# A nanobody against TonB from Alishewanella

The surface this nanobody covers is largely hydrophobic: a patch of exposed tryptophans, a leucine-rich loop and the strand that follows it, with a few acidic residues around the rim. It belongs to the energy transducer TonB from Alishewanella, and the sequence used may be just one domain of that protein.

Target sequence: MEEARAGGEGCATIEYVVTPDYQLHDVVALDASNRFFAREAKAAILKWQWQQLPAGLLTEPVKLQTRFEFCLETVEGRCDPEQLNARTQCRGDDMLPAVGYRVLVRS

Starting nanobody: QVQLQESGGGLVQPGGSLRLSCAASGRGFRAFIMSWFRQAPGKEREFVATAFRNGSRIFYADSVQGRFTVSRDNAKNTVYLQMNSLKPEDTAVYYCAIIRPVPDDDLNLYWGQGTQVTVSS

Structure prediction before any mutation:
């Protein structure tokens, strides 16, 4: 169960720096619909196993921005990525859908 | 369930050019990082070029800087590698690598099957 989705829907945009050795620095929330979603988005980024990626993808530190759109699929199509991407509360083009299911009415 | 389709490899004379492409398919799929790697016989796979989704973050290996250009078409989920001024040492199998982060899971890394580039007189 993904606890970040248990309380509803929301968004967060997280800015962070990744170094060529895959260390993360300066992880901050630029936007969030509330603090719960900011915390969950930061936790997700910190849990990603960057070290499993091939060496050399980055030749210098890079500042990245990831926008999370937390959504509950209560009806089919509600969490369509194009519809989520069009939302405007949180900034950023690099949108990641974070879709949770609480009750399976339709798959 | 991401499918990668690479194309554009072949045999070319030194000084020639080739353009590689790699298309990722899947409704709603959005690649975070699209990269090219290559592997010559008997050598480790090495980094060639990386393009982030917005196109402003592009990195090249020193050995190809100035000769290769990476670009992407986000509407088509396709990354391209324009290879100019090719040298025999560019001979390798070229692989597309695509990375997509998912919440509460690992970064998902997808590899293409590879396309052969041979630079020979």
């Amino acid at each position: 169960m993904e606890e970040a989705r248990a309380g509803g829907e929301g968004c967060a945009t997280i800015e962070y720096v990744v170094t060529p050795d895959y260390q993360l620095h300066d992880v901050v929330a630029l936007d969030a619909s509330n603090r719960f979603f900011a915390r969950e988005a930061k936790a997700a980024i910190l849990k990603w196993q960057w070290q499993q990626l091939p060496a050399g993808l980055l030749t210098e530190p890079v500042k990245l921005q990831t926008r999370f759109e937390f959504c509950l699929e209560t009806v089919e199509g509600r969490c369509d990525p194009e519809q989520l991407n069009a939302r405007t509360q949180c900034r950023g083009d690099d949108m990641l859908p974070a879709v949770g299911y609480r009750v399976l009415v339709r798959s | 369930q991401v499918q990668l389709q690479e194309s554009g490899g072949g045999l070319v004379q030194p000084g020639g050019s080739l353009r590689l492409s790699c298309a990722a398919s899947g409704r709603g799929f959005r690649a975070f990082i699209m990269s090219w790697f290559r592997q010559a016989p008997g050598k480790e796979r090495e980094f060639v070029a990386t393009a982030f989704r917005n196109g402003s973050r592009i990195f090249y290996a020193d050995s190809v800087q100035g000769r290769f250009t990476v670009s992407r078409d986000n509407a088509k989920n396709t990354v391209y590698l324009q290879m100019n001024s090719l040298k025999p040492e560019d001979t390798a199998v070229y692989y597309c690598a695509i990375i997509r982060p998912v919440p509460d899971d690992d970064l998902n890394l997808y590899w293409g099957q590879g396309t052969q580039v041979t630079v020979s007189s």

Residues are numbered sequentially along each chain, not by an antibody scheme. All structures here are computed, as is every verdict on whether an edit helps, hurts or preserves binding; nothing is measured.

At the start, the binder's CDR3 lies against the target's Trp48, Trp50, Leu53 and Leu96. CDR2 follows the target from Leu58 to Leu64 and also reaches Asp94, CDR1 meets Trp50, Leu64 and Asp93, and framework aromatics cover Pro54, Gly56 and Leu57. Each variant carries one edit to the current lead, the best design so far, and is compared with it.

## Along CDR1 and CDR3

The first variant is G28I, in CDR1, where the binder's Gly28 only grazes the target's Pro81. Predicted binding is essentially unchanged. Ile28 finds no lasting partner, although the binder's neighbouring Phe29 now rests on Pro81. The added hydrophobic bulk seems to point away from anything useful, and the edit is not kept.

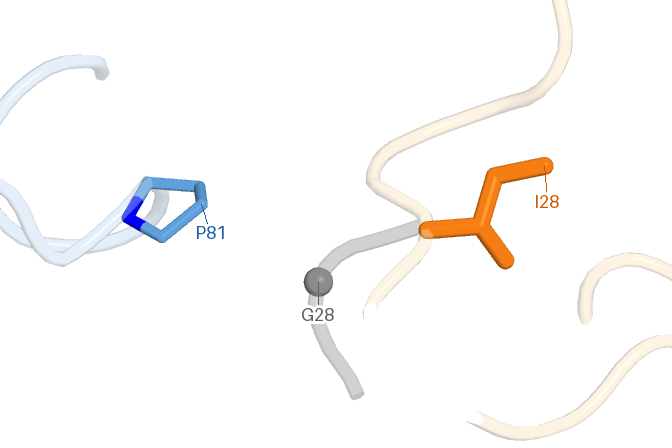
The G28I edit near the target's Pro81, with the old side chain in gray, the new one in orange and target residues in blue. The close-ups each come from a single predicted structure, whose polar contacts are dashed; the text goes by what most predictions agree on, which may be fewer bonds.

G28M gives the same glycine, with its faint touch on the target's Pro81, a longer and more flexible side chain. This variant comes out about level in the prediction. Methionine also fails to settle on the target, which suggests that position 28 lies at the margin of the interface. The glycine stays.

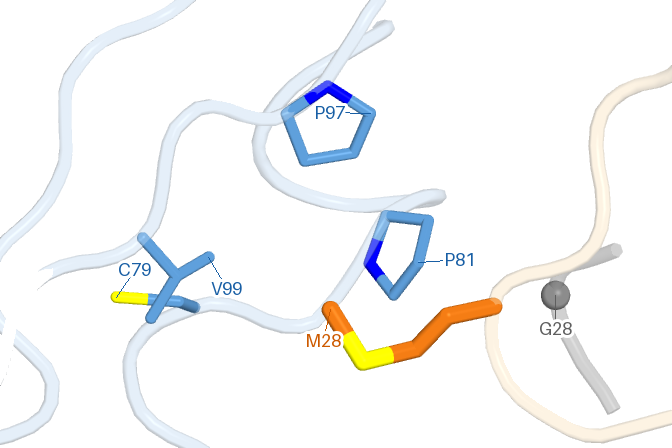
The G28M edit, with the target's Cys79, Pro81, Pro97 and Val99.

P103K puts a positive charge into CDR3, in place of a proline that has no consistent contact with the target. By the model, the variant is about as likely to bind as before. The lysine finds no partner either, and probably stays in solvent. The starting design remains the current lead.

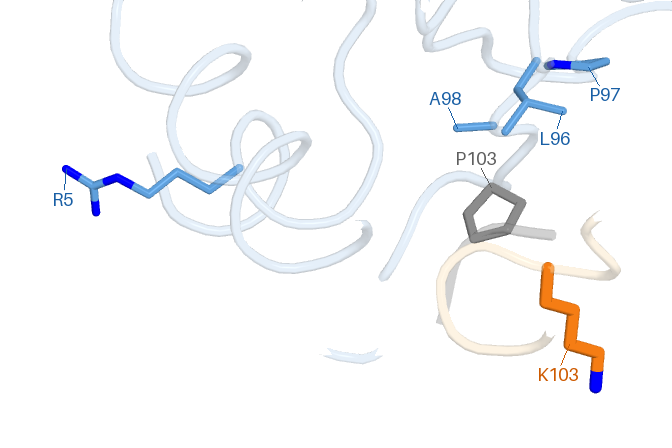
The P103K edit, with the target's Arg5, Leu96, Pro97 and Ala98.

## Around the leucine-rich loop

In CDR2, F52S exchanges an aromatic ring for a small polar group. The binder's Phe52 sits against the target's Leu58 and Leu64. Predicted binding is reduced, and the model cannot place the variant on the target with confidence, so there are no new contacts to interpret. Serine is presumably too small and polar to cover those leucines. Phe52 is retained.

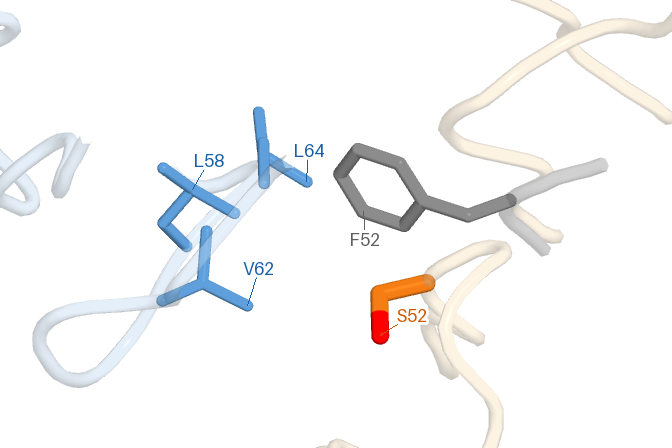
The F52S edit, with the target's Leu58, Val62 and Leu64.

I99S brings serine to the base of CDR3, where the binder's Ile99 leans on the target's Leu53 and Leu57. The prediction stays about the same. Ser99 only brushes Leu53, while the binder's Arg30 gains a hydrogen bond to the backbone of the target's Met95. That bond may offset the lost packing, or the isoleucine may contribute little. With no gain, the edit is set aside.

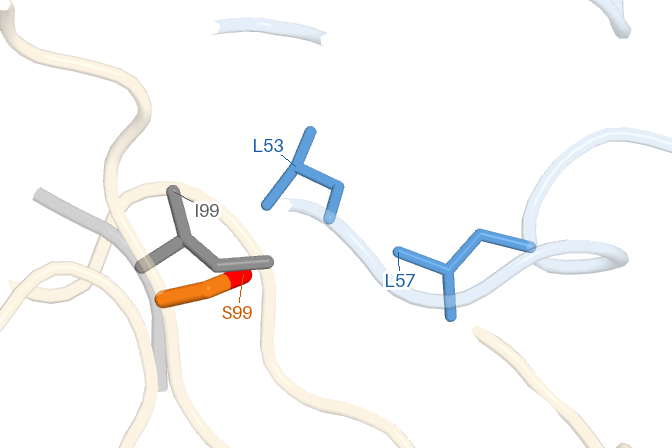
The I99S edit, with the target's Leu53 and Leu57.

F59Y adds a hydroxyl to the binder's Phe59, a CDR2 ring that lies across the target's Leu58, Thr59, Glu60 and Val62. The variant comes out behind in the prediction. Tyr59 keeps Glu60 and Val62 but loses Leu58 and Thr59. The hydroxyl needs both room and a polar partner, and accommodating it may push the ring off the loop. Phenylalanine stays.

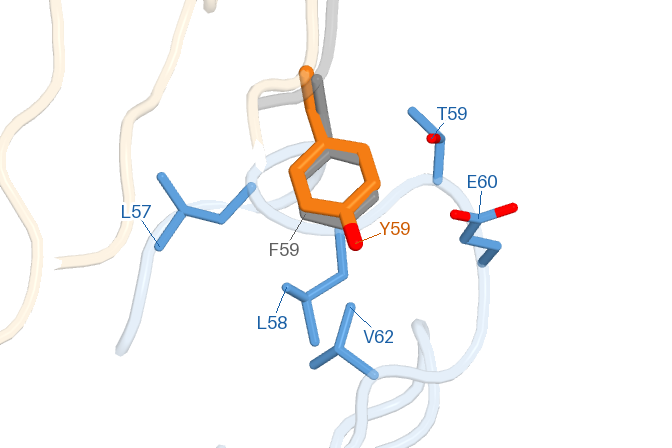
The F59Y edit, with the target's Leu57, Leu58, Thr59, Glu60 and Val62.

## The tryptophan patch

L107Y enlarges a CDR3 residue, the binder's Leu107, that nestles among the target's Trp48, Trp50 and Leu53. This variant is less likely to bind, by the model. Tyr107 has left those partners and makes only a glancing contact with the target's Gln52. One plausible reading is that this hydrophobic site has no place for a buried hydroxyl. The edit is dropped.

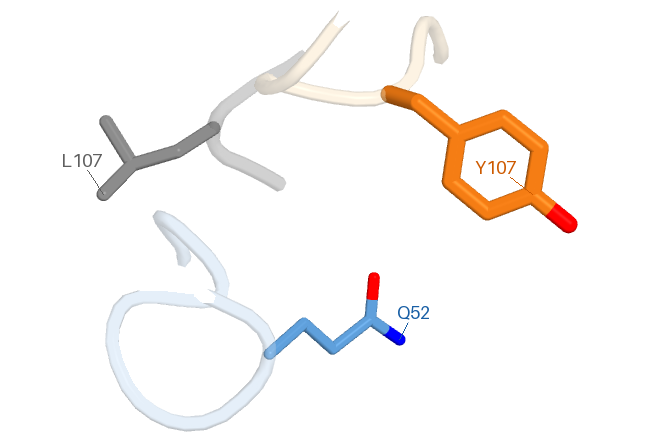
The L107Y edit near the target's Gln52, with the old binder laid onto the new pose.

In CDR1, F32I trades a flat ring for a branched aliphatic side chain. The binder's Phe32 rests against the target's Trp50 and Leu64. Predicted binding is reduced. Ile32 holds no lasting contact with the target, probably because it is too short to reach where the ring does. The starting design is still the current lead.

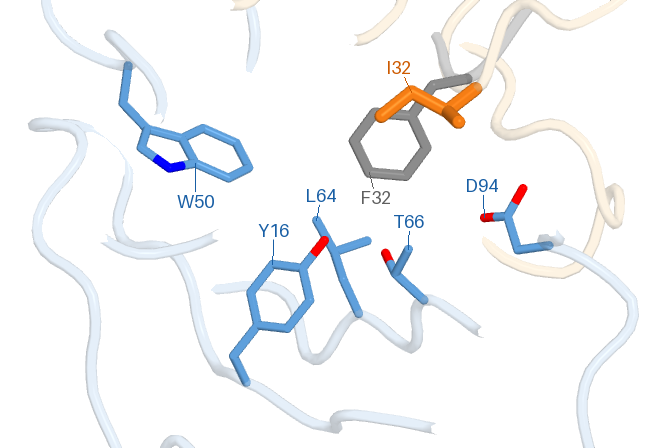
The F32I edit, with the target's Tyr16, Trp50, Leu64, Thr66 and Asp94.

L107F returns to the CDR3 leucine that touches the target's Trp48, Trp50 and Leu53. The variant comes out far ahead in the prediction. Phe107 keeps all of those partners and adds the target's Gln49. A broad nonpolar ring likely fills the space beside the tryptophans better than leucine does. Since tyrosine differs only by its hydroxyl, the site appears to welcome an aromatic ring provided it is nonpolar. This variant becomes the current lead.

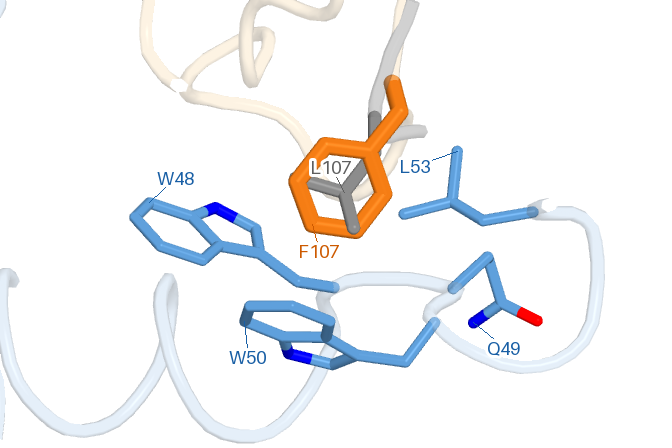
The L107F edit, with the target's Trp48, Gln49, Trp50 and Leu53.

F32I is now made on the lead carrying Phe107, in which the binder's Phe32 still meets the target's Trp50 and Leu64. Predicted binding is greatly reduced. Ile32 merely skims the target's Tyr16 and Leu64. Elsewhere, the binder's Pro101 loses the target's Leu96, and the binder's Trp111 loses the target's Pro54. These distant losses suggest that the ring at position 32 helps seat the whole nanobody, so it stays.

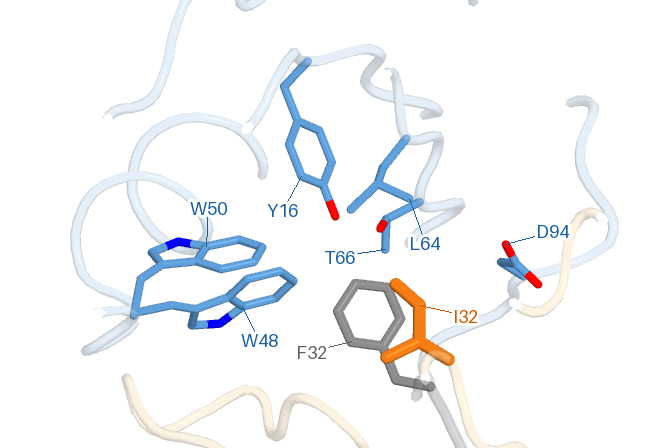
The F32I edit in the Phe107 background, with the target's Tyr16, Trp48, Trp50, Leu64, Thr66 and Asp94.

F32Y keeps the ring that contacts the target's Trp50 and Leu64 and gives it a hydroxyl. By the model, the variant is much less likely to bind. Tyr32 leaves those residues for the target's Asp94, and the binder's Arg53 loses its own contact with that aspartate. The polar tip may draw the ring toward the acidic rim. Taken with isoleucine, this implies that both shape and nonpolar character matter here, and Phe32 is kept.

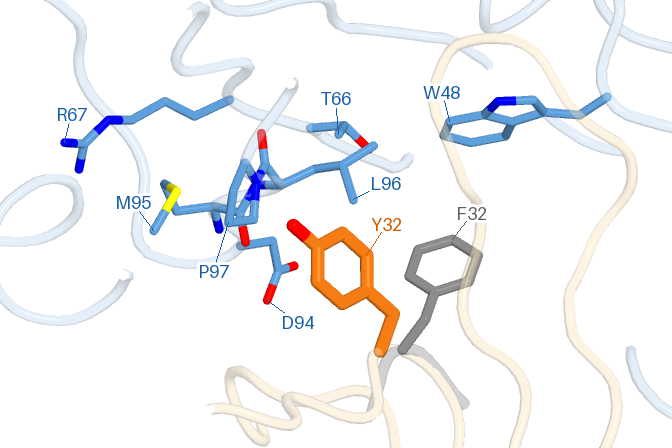
The F32Y edit, with target residues including Trp48, Thr66, Asp94, Met95 and Leu96.

P101M alters the binder's Pro101, in CDR3, which touches the target's Trp48 and Leu96. The variant falls behind in the prediction. Met101 keeps the same partners, and the binder's Asp106 even gains a hydrogen bond to the backbone of the target's Gln49, so the contacts do not explain the result. Proline restricts the backbone and may help hold CDR3 in shape. It remains in place.

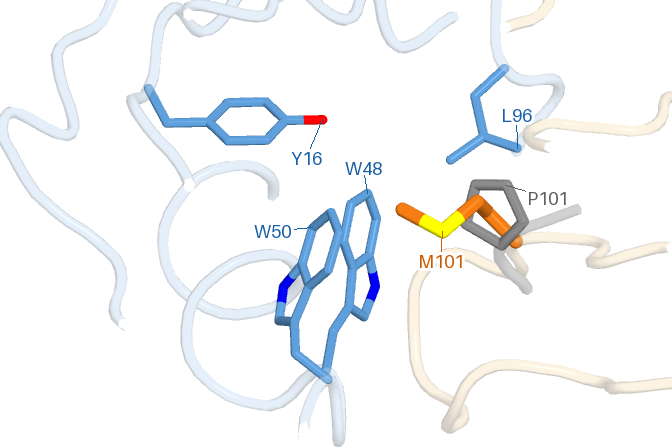
The P101M edit, with the target's Tyr16, Trp48, Trp50 and Leu96.

## CDR2 and its neighbours

N54S shortens a polar side chain in CDR2. The binder's Asn54 makes only faint contact with the target's Leu64, Gln65 and Asp94. Predicted binding is improved. Ser54 fits against Leu64 and Asp94 and forms a hydrogen bond to the backbone of Gln65, while the binder's Phe52 now reaches the target's Trp50. The smaller residue probably lets CDR2 settle closer to the strand while still offering a polar group to its backbone. The current lead now carries both L107F and N54S.

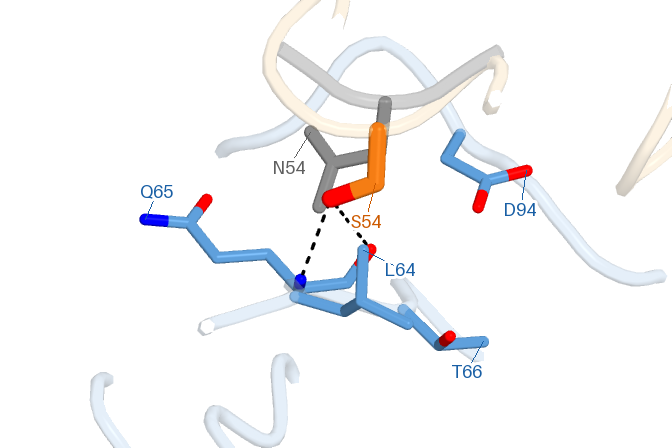
The N54S edit, with the target's Leu64, Gln65, Thr66 and Asp94.

S54R puts a long, positively charged side chain in place of the serine, which touches the target's Leu64 and Asp94 and bonds to the Gln65 backbone. The model rates this variant less likely to bind. Despite the nearby acids, Arg54 only grazes the target's Asp93. The serine's contacts are gone, and the binder's Phe52 lets go of the target's Trp50. Arginine seems too large for this close approach, and the edit is not kept.

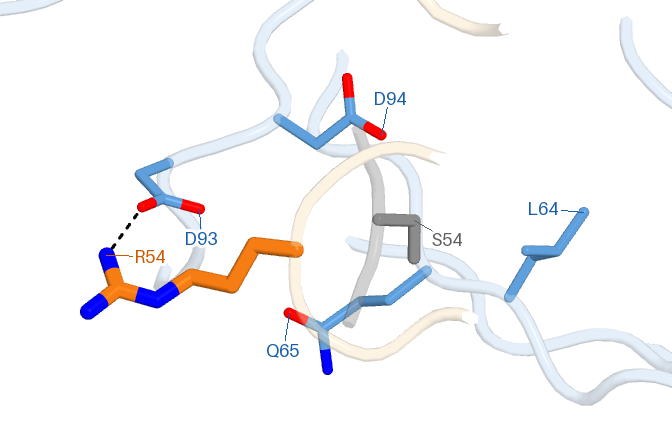
The S54R edit, with the target's Leu64, Gln65, Asp93 and Asp94.

S54G removes the side chain that sits by the target's Leu64, Gln65 and Asp94. Predicted binding is reduced. Gly54 has no persistent contact with the target. Being small is apparently not enough: serine's hydrogen bond and modest packing seem to count, and glycine may also loosen the loop. Ser54 stays.

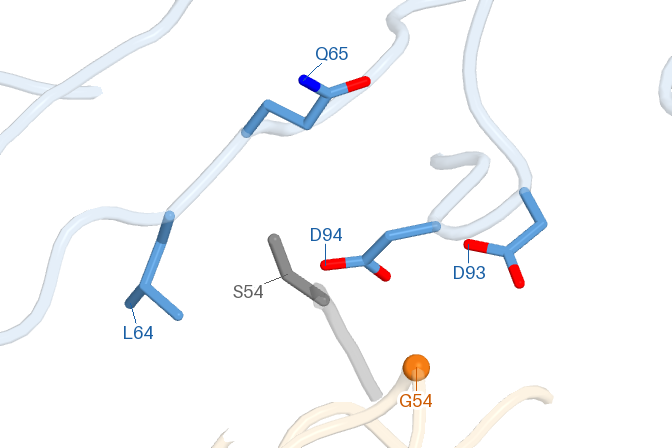
The S54G edit, with the target's Leu64, Gln65, Asp93 and Asp94.

F52W widens the binder's Phe52, which in the current lead contacts the target's Trp50, Leu58 and Leu64. The variant comes out behind in the prediction. Trp52 keeps these partners and also touches the target's Leu57, bonding to its backbone, and the binder's Arg53 gains a salt bridge with the target's Asp94. However, the binder's Thr50 loses its own bond to the Leu57 backbone, and the binder's Ser54 and Trp111 part from the target's Asp94 and Pro54, respectively. The larger ring probably gains contacts at its neighbours' expense, so phenylalanine is retained.

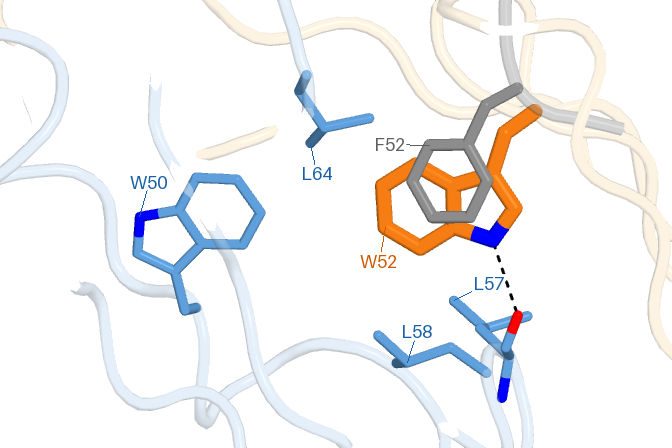
The F52W edit, with the target's Trp50, Leu57, Leu58 and Leu64.

I33L moves the branch point of a CDR1 side chain, the binder's Ile33, which lies against the target's Trp50. By the model, binding becomes less likely. Leu33 leaves Trp50 and only skims the target's Leu57, and the binder's Phe52 loses the target's Leu58. New contacts do appear, between the binder's Arg30 and the target's Asn85 and from the binder's Pro103 backbone to the target's Trp48. They seem not to make up for the poorer hydrophobic fit, and Ile33 stays.

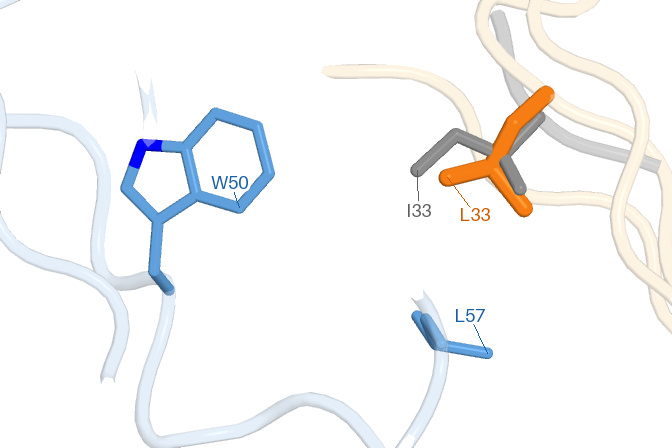
The I33L edit, with the target's Trp50 and Leu57.

S54W places a large aromatic ring where the binder's Ser54 meets the target's Leu64, Asp94 and Gln65 backbone. Predicted binding is reduced. Trp54 spreads over the target's Lys63, Leu64, Gln65 and Asp94 and forms a hydrogen bond with Gln65, though no longer with its backbone. The binder's Arg53 also gains a salt bridge with Asp94. These contacts do not account for the decline, but every other residue tried here lacks serine's backbone bond, which may be what matters. The edit is not kept.

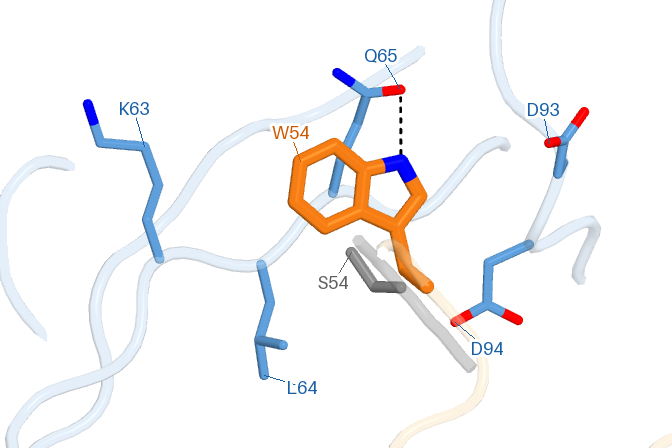
The S54W edit, with the target's Lys63, Leu64, Gln65, Asp93 and Asp94.

## The resulting design

The best design overall carries L107F and N54S. It comes out far ahead of the starting nanobody in the prediction, and its interface is modelled with confidence.

Final nanobody: QVQLQESGGGLVQPGGSLRLSCAASGRGFRAFIMSWFRQAPGKEREFVATAFRSGSRIFYADSVQGRFTVSRDNAKNTVYLQMNSLKPEDTAVYYCAIIRPVPDDDFNLYWGQGTQVTVSS

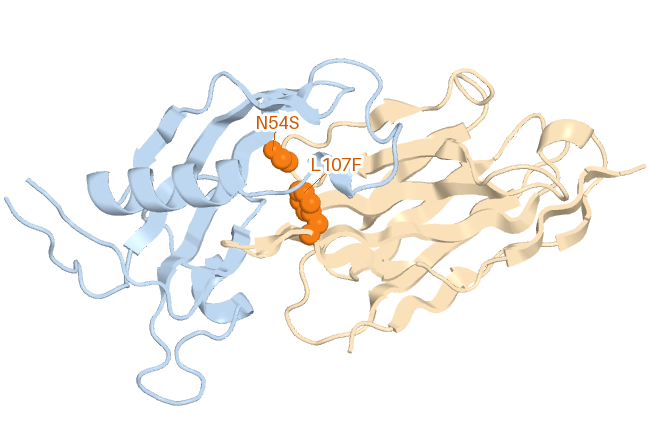
The whole final complex, with the target in pale blue, the binder in pale orange and the side chains that differ from the start as orange spheres.

## What this target wants from a binder

The predictions favor closely fitted, nonpolar side chains over the target's tryptophans and leucines. On the binder, that means Phe107 against Trp48, Trp50 and Leu53, Phe32 and Ile33 against Trp50, Phe52 among Trp50, Leu58 and Leu64, and Phe59 along the stretch from Leu58 to Val62. Proline is preferred to methionine at binder position 101. At position 54, the model favors a small polar side chain that can bond to the backbone of the target's Gln65.

Other modelled contacts are untested by any edit. The binder's framework residues Phe37, Phe47 and Trp111 cover the target's Pro54, Gly56 and Leu57, and the binder's Arg57 forms a salt bridge with the target's Glu60. Binder positions 28, 99 and 103 tolerate the edits tried on the starting design, without predicted gain.

The predictions argue against tyrosine at binder positions 32, 59 and 107, against smaller side chains at 32 and 52, and against leucine at 33. They also disfavor extra bulk at 52 and 54, even when it adds contacts, and removing the side chain at 54 altogether.